# A nanobody on the helical face of RidA

The nanobody covered a largely helical surface of the enamine deaminase RidA from an unclassified Arthrobacter. One helix ran through the middle of this patch, presenting polar side chains at one end and small alanines at the other, with loops on either side.

Target sequence: MKRKLEAATVGPFSAGIISDGICYLSAQGGLDPMTGDVVPGGIRAETRQAMENIAAILASGGMTLDDVLTVTCYLTDISEWPAMNEEYASHFGADQILPARTAVAVAALPLNLRIEIAATARAPR

Starting nanobody: QVQLQESGGGLVQPGGSLRLSCAASGSSISDYLMGWYRQPPGKQREWVATIQRNGATLYADSVKGRFAISRDNAKNTVYLQMNDLKPEDTAVYYCNAIRGRDSSWGQGTQVTVSS

A model of the two together, with the target as the first chain:
Amino acid sequence: MKRKLEAATVGPFSAGIISDGICYLSAQGGLDPMTGDVVPGGIRAETRQAMENIAAILASGGMTLDDVLTVTCYLTDISEWPAMNEEYASHFGADQILPARTAVAVAALPLNLRIEIAATARAPR
Amino acid sequence: QVQLQESGGGLVQPGGSLRLSCAASGSSISDYLMGWYRQPPGKQREWVATIQRNGATLYADSVKGRFAISRDNAKNTVYLQMNDLKPEDTAVYYCNAIRGRDSSWGQGTQVTVSS
């Protein structure tokens, strides 16, 4: 049965959808949740905020980053991949089984974001 | 390893207010994603509110506008201000702290809303 996470959004989409034990998350960018503005500090700051936004949405469904199964990173400048990757990696433990990941460049993202991160996670029943 | 202890629960009439506290020890909460959950009688634990490191808040629809989560990192404490309480808010309330894959829970505090 399809259900939505209670985390609110400001657009025509859900923050997350759970069906058949999987949570499908909307992509998150480096937006400050209090202001809606892109955080300053470039790719590392935007990656940090995107990962924190994902963690907060997962928490609304009783999940953590340890439940994440797949990740897709959408970058507007692939040369920023190494800095993005360093920040991304800091959100996981050394012995943790890491999510399957794709990282690709795209022509543009909304709000001139440098990165958006989409994820799926294992959900509790 | 952060350790959490909730307090501030009790019996209150509908329309009343309570403030729950979650005192942390063992580690500073400044790097943690903090949250409140509740378990109503005979039901599964459900999410109530979350507060990010930077103070950004997120609420379940059922409590939005009535409850406010806040943090005081200097006192190593998280709060839940509960206003306009309703019988359906009756539950054991749990504090939670998340950092990466680390997840710690308190023991819970009972809130009962009854006429």

Residues are numbered sequentially along each chain, without an antibody numbering scheme. Binding was never measured, and every structure and outcome described here came from computational prediction.

In the starting model, the central helix, from target R48 to S60, met the binder's CDR1, CDR2 and framework. CDR2 also reached target P33, while CDR3 lay against target T64, D66 and Q96. Each candidate was made from the best design so far, the incumbent, and compared with it.

## CDR2 and the neighboring CDR1 loop

The first candidate carried A56F in CDR2, where the binder's alanine had rested on target P33. The substitution was predicted to boost binding, and the candidate became the incumbent. The phenylalanine kept P33 and also reached target D32, V39 and Q49, so the gain probably came from covering surface beyond the reach of a methyl group.

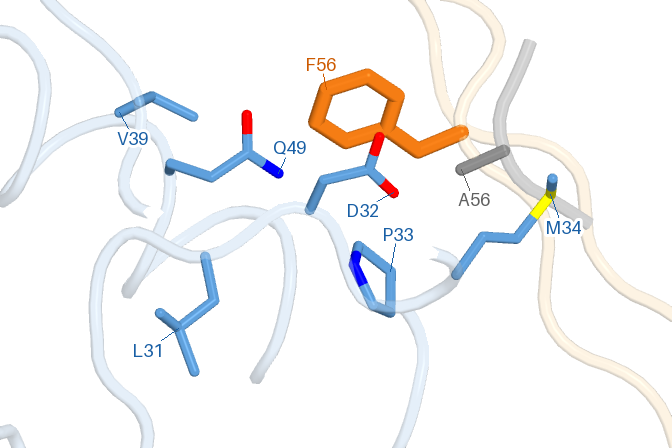
Binder A56F near target D32, P33, V39 and Q49, with the old side chain in gray, the new one in orange and target residues in blue. The close-ups each come from a single predicted structure, whose polar contacts are dashed; the text follows the consensus of the predictions, so the two can differ.

D31Q+Y32H changed two CDR1 residues, neither of which had a steady contact with the target. The modelled interaction got stronger, and both substitutions were carried forward. The new residues made no steady contacts either, although binder R53 now packed against target E52. The contacts did little to explain the gain, and neither substitution could be credited alone.

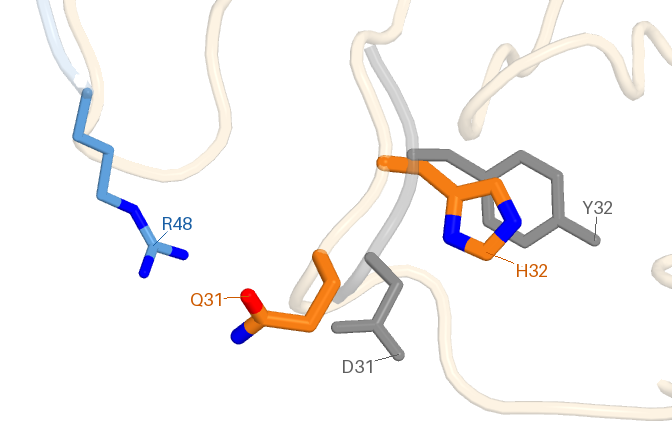
Binder D31Q+Y32H with target R48.

The next candidate was S28T+Q52M+F56A. Binder S28 had no steady partner, Q52 hydrogen-bonded to target Q49 and N53 while packing on target E52 and A56, and F56 covered the patch around target P33. This combination scored below the incumbent and was dropped. Methionine packed on target P33, E52, N53 and A56 but could not replace the glutamine's hydrogen bonds, the alanine retained only P33, and T28 found no steady partner. Lost contacts may have mattered, but the cost could not be assigned to one substitution.

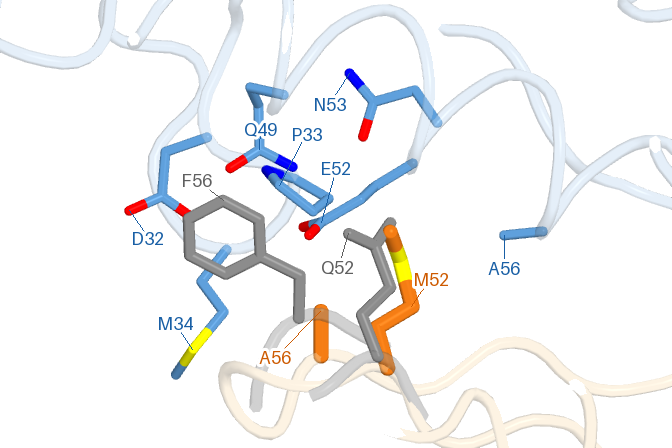
Binder Q52M+F56A among target P33, Q49, E52, N53 and A56.

Q52S+F56N+L58P altered the same two CDR2 positions along with binder L58, which lay against target A56 and I57. The calculation strongly disfavored it and could not place the nanobody with confidence. Shortening two contact residues and restricting the backbone with a proline may together have left CDR2 unable to fit the helix.

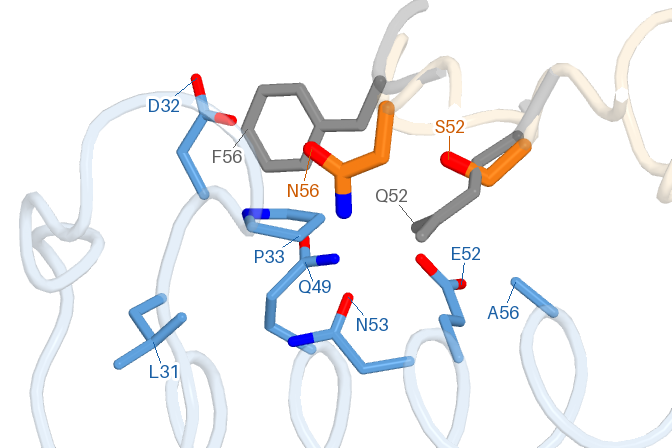
Binder F56N and Q52S, laid onto the earlier design's pose, near target P33, Q49, N53 and A56.

In Q52M+F56A+S103A, the hydrogen-bonding glutamine and the phenylalanine were again replaced, this time alongside a CDR3 serine with no steady contact. The candidate scored above the incumbent and took its place. Binder M52 spanned target P33, E52, N53 and A56, binder A56 packed on target P33 and M34, and A103 grazed target T64. Backbone hydrogen bonds also formed from binder D61 to target E6 and from binder R101 to target T64.

This candidate differed from S28T+Q52M+F56A only at positions 28 and 103. The opposite outcomes therefore implied that A103 helped, that T28 hurt, or both. Alanine may have let CDR3 settle against T64, but that remained an inference.

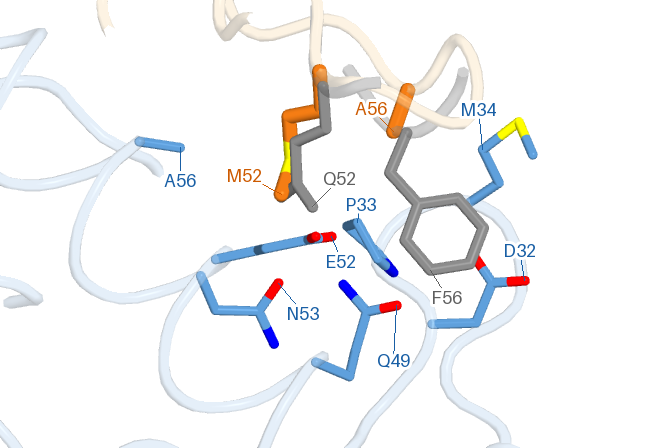
Binder Q52M+F56A, from the candidate containing S103A, with target P33, M34, E52, N53 and A56.

## The central helix and its flanking loops

L33P+I98L+R101H touched both CDR1 and CDR3. Binder L33 had packed on target A55 and A56, I98 on target T64, and R101 on target D66 and Q96 while making its backbone hydrogen bond to T64. The modelled interaction got much weaker. The proline moved to target E52, L98 moved to target A55, A56 and A59, and H101 kept only Q96. Binder Y37 also lost its hydrogen bond to the backbone of target A59, suggesting that the whole nanobody had shifted on the helix.

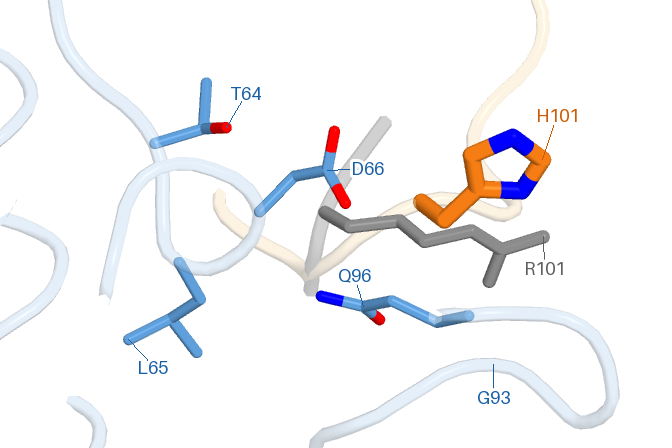
Binder R101H near target T64, D66 and Q96.

M52Y replaced the binder methionine that bridged target P33 and the helix residues E52, N53 and A56. It was predicted to diminish binding sharply. Tyrosine touched the same four residues, so the local contacts did not explain the loss. Binder I98, however, left target T64, which hinted that the rigid ring was accommodated at the expense of the fit elsewhere.

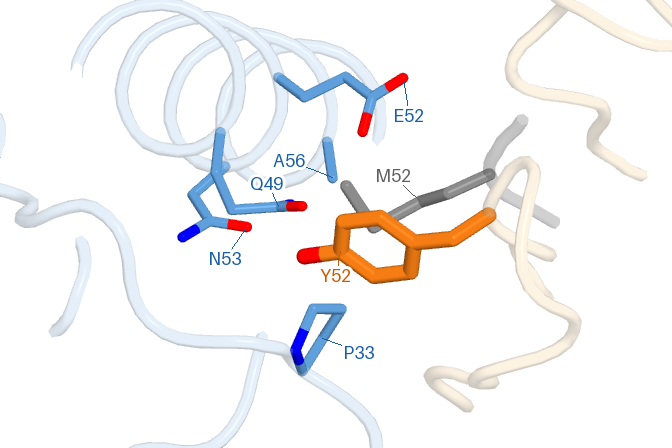
Binder M52Y with target P33, E52, N53 and A56.

N54R+A56L enlarged two CDR2 residues. Binder N54 had only brushed target D32, P33, M34 and Q49, and binder A56 had packed on P33 and M34. The pair scored far below the incumbent. Leucine reached target D32, P33 and Q49, while the arginine lay against target R48, which lost its hydrogen bond with binder Q31 and its packing with binder R53. Repulsion between positive charges was a plausible cause, though it was not isolated. Bulk at binder position 56 was a less obvious explanation, since phenylalanine had been favored there when position 52 was still glutamine.

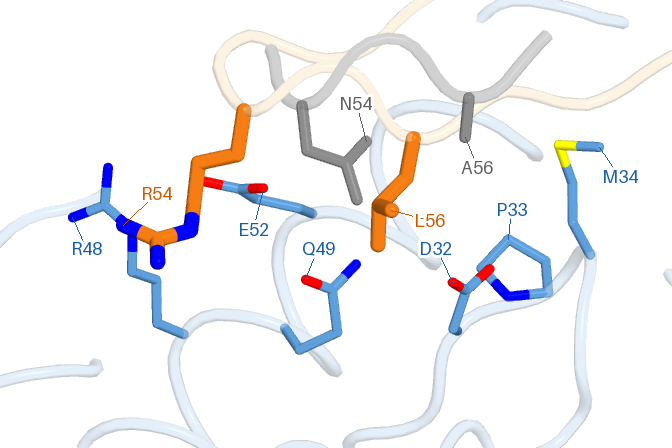
Binder N54R+A56L near target D32, P33, R48 and Q49.

With M52R, a charged side chain took over from the methionine lying across target P33, E52, N53 and A56. This was heavily disfavored by the calculation. The arginine kept P33 and hydrogen-bonded to N53, but it no longer packed on E52 or A56 and formed no salt bridge with the glutamate. Binder R53 also stopped packing on target R48. One hydrogen bond apparently could not repay the lost packing.

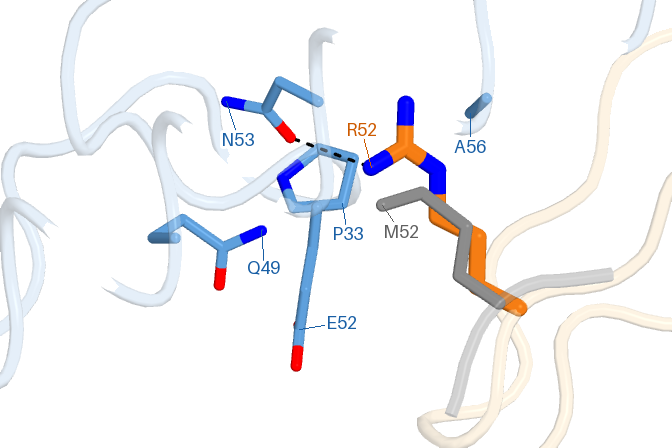
Binder M52R beside target P33, E52, N53 and A56.

## CDR3 and the alanine patch

G100N+R101L+A103I rebuilt the CDR3 loop. Binder G100 had lightly touched target T64, L65 and H91, R101 had engaged T64, D66 and Q96, and A103 had grazed T64. The predicted interaction became far weaker, and no reliable binding pose emerged. Larger residues at two small positions may have crowded the loop, and losing glycine may have restricted its turn.

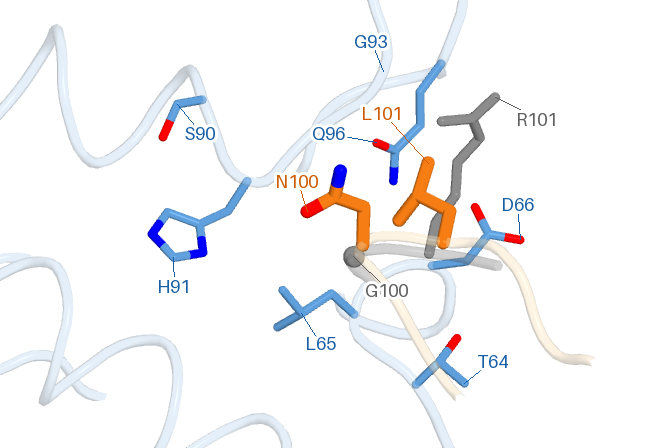
Binder G100N and R101L near target T64, L65, D66, H91 and Q96.

L33H changed only the CDR1 leucine that sat on target A55 and A56. A large drop in binding was predicted, and the model no longer settled on a confident arrangement. The two alanines offered methyl groups and no side-chain hydrogen-bond partners, so they probably suited leucine much better than a flat, polar imidazole.

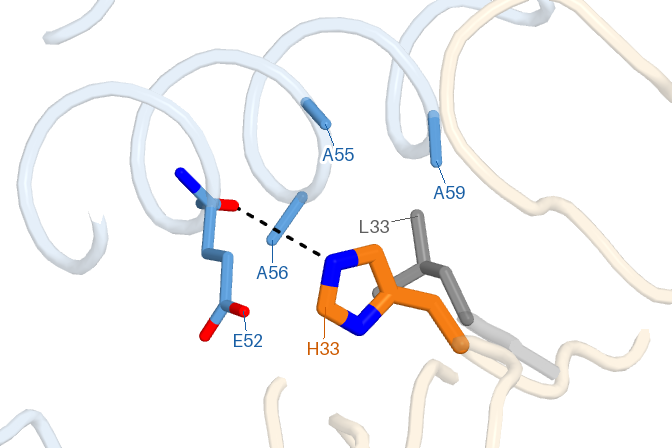
Binder L33H over target E52, A55, A56 and A59.

Q31D+L33I+A103S varied that leucine and restored two starting residues. In the incumbent, binder Q31 hydrogen-bonded to target R48, and A103 lay lightly against target T64. The candidate scored far lower, with no dependable pose. Aspartate might have been expected to suit R48, and isoleucine preserved the greasy character of leucine, but the combination was still disfavored. Branching near the backbone may have spoiled the fit on the alanines, although either reversion could also have contributed.

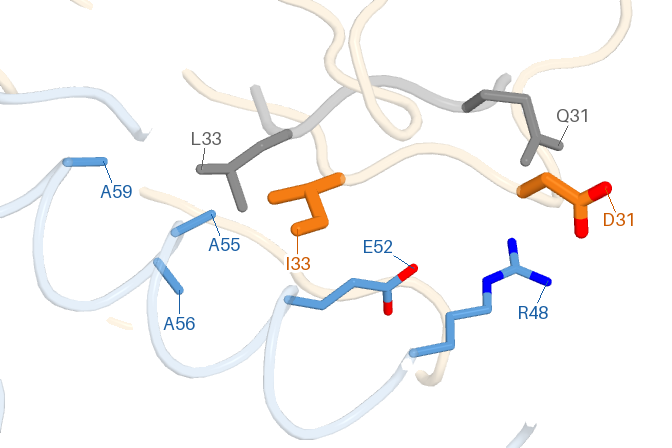
Binder Q31D and L33I near target R48, A55 and A56.

N54K+G100V+R101N replaced binder N54, at the edge of the target's P33 loop, together with G100 and R101, which faced target T64 and its neighbors. Binding was predicted to diminish greatly. Lysine only skimmed target M34, and valine packed on target F92. N101 kept D66 and Q96 and hydrogen-bonded to the latter, but the backbone bond to T64 was gone. CDR3 may have been displaced, although the lysine's share of the loss was unknown.

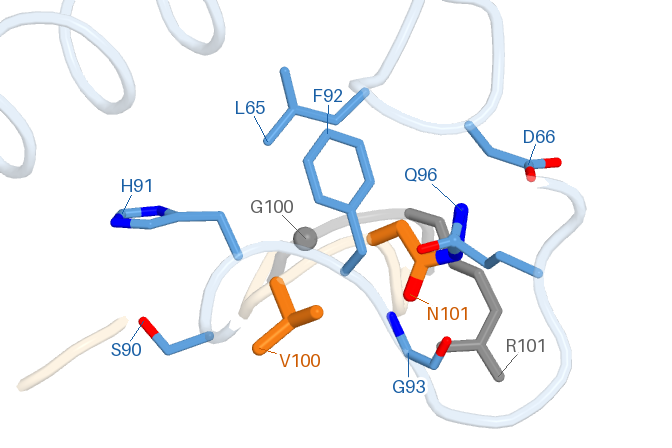
Binder G100V and R101N among target D66, H91, F92 and Q96.

R101V stood alone, removing the arginine that packed on target D66 and Q96 and bonded through the backbone to T64. The modelled interaction was essentially unchanged, and the incumbent was retained. Valine preserved all three contacts and added target L65 and F92. The positive charge therefore seemed dispensable, and backbone placement may have mattered more. The losses in the combinations that changed R101 could not simply be blamed on removing arginine.

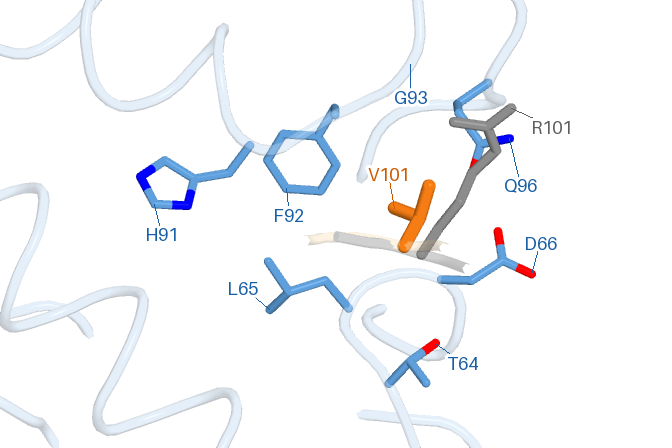
Binder R101V with target T64, L65, D66, F92 and Q96.

## CDR2 against the helix

T50F placed a ring where the binder's threonine had made only slight contact with target A56 and A59. The calculation disfavored it by a wide margin and gave no trustworthy pose. The threonine's light contact probably concealed a tight space, with no room for phenylalanine between the nanobody and the helix.

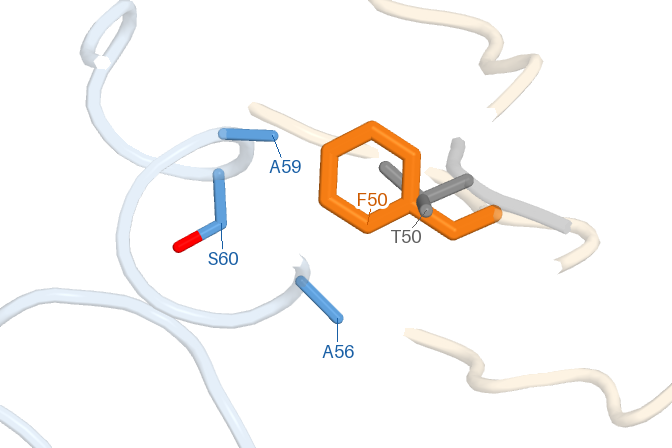
Binder T50F facing target A56, A59 and S60.

M52W put tryptophan in place of the methionine packed on target P33, E52, N53 and A56. The modelled interaction weakened markedly. The indole kept P33 and A56 and hydrogen-bonded to N53, but lost E52. In CDR3, binder I98 left target T64, and R101 exchanged target T64 and D66 for H91 and F92. As with tyrosine, a large ring here appeared to disturb the far side of the interface.

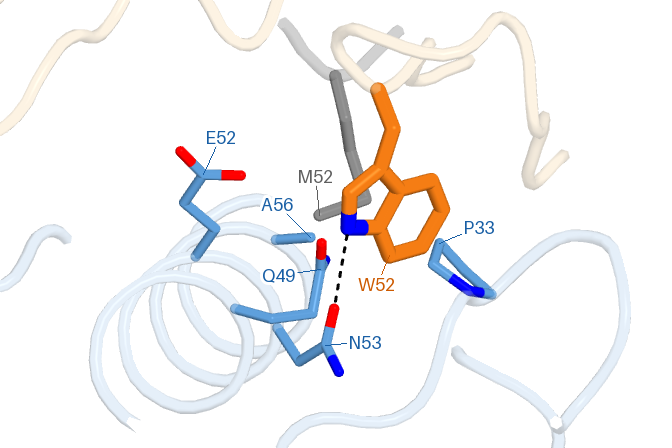
Binder M52W against target P33, E52, N53 and A56.

## What the predictions favored on this surface

The best design overall was the incumbent established by Q52M+F56A+S103A. It differed from the start by D31Q+Y32H+Q52M+S103A, with binder position 56 back at alanine. It was predicted to bind far more strongly than the starting nanobody, and its interface was modelled with confidence.

Final nanobody: QVQLQESGGGLVQPGGSLRLSCAASGSSISQHLMGWYRQPPGKQREWVATIMRNGATLYADSVKGRFAISRDNAKNTVYLQMNDLKPEDTAVYYCNAIRGRDASWGQGTQVTVSS

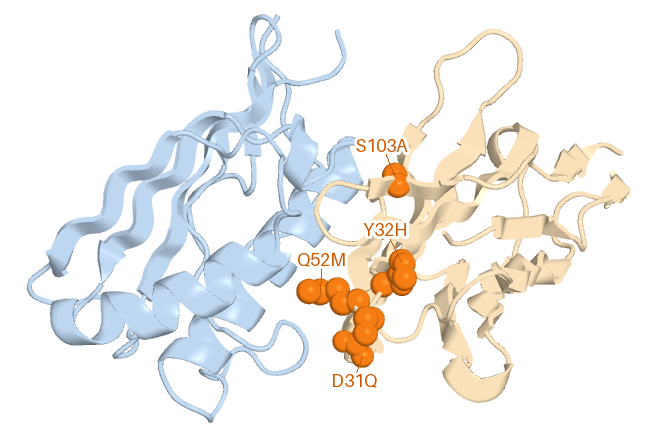
The final complex, with the target in pale blue, the binder in pale orange and the side chains that differ from the start as orange spheres.

The predictions favored a close, largely nonpolar fit to the central helix: leucine at binder position 33 on target A55 and A56, a small residue at 50, and flexible methionine at 52 between the helix and target P33. Binder position 56 accepted phenylalanine alongside Q52 and alanine alongside M52. Polar contacts framed this core, with binder Q31 bonded to target R48, R53 in a salt bridge with target E52, and Y37 bonded to the backbone of target A59. Binder W47 and D61 held target E6, though these framework residues were never varied.

In CDR3, the favored arrangement kept I98 on target T64, small residues at 100 and 103, and either arginine or valine at 101 with its backbone bond to T64 intact. The clearest changes to avoid, each strongly disfavored on its own, were histidine at binder position 33, phenylalanine at 50, and tyrosine, tryptophan or arginine at 52. Added positive charge at 54, proline at 33 or 58, and larger residues at 100 were also suspect, but only on the evidence of combined substitutions.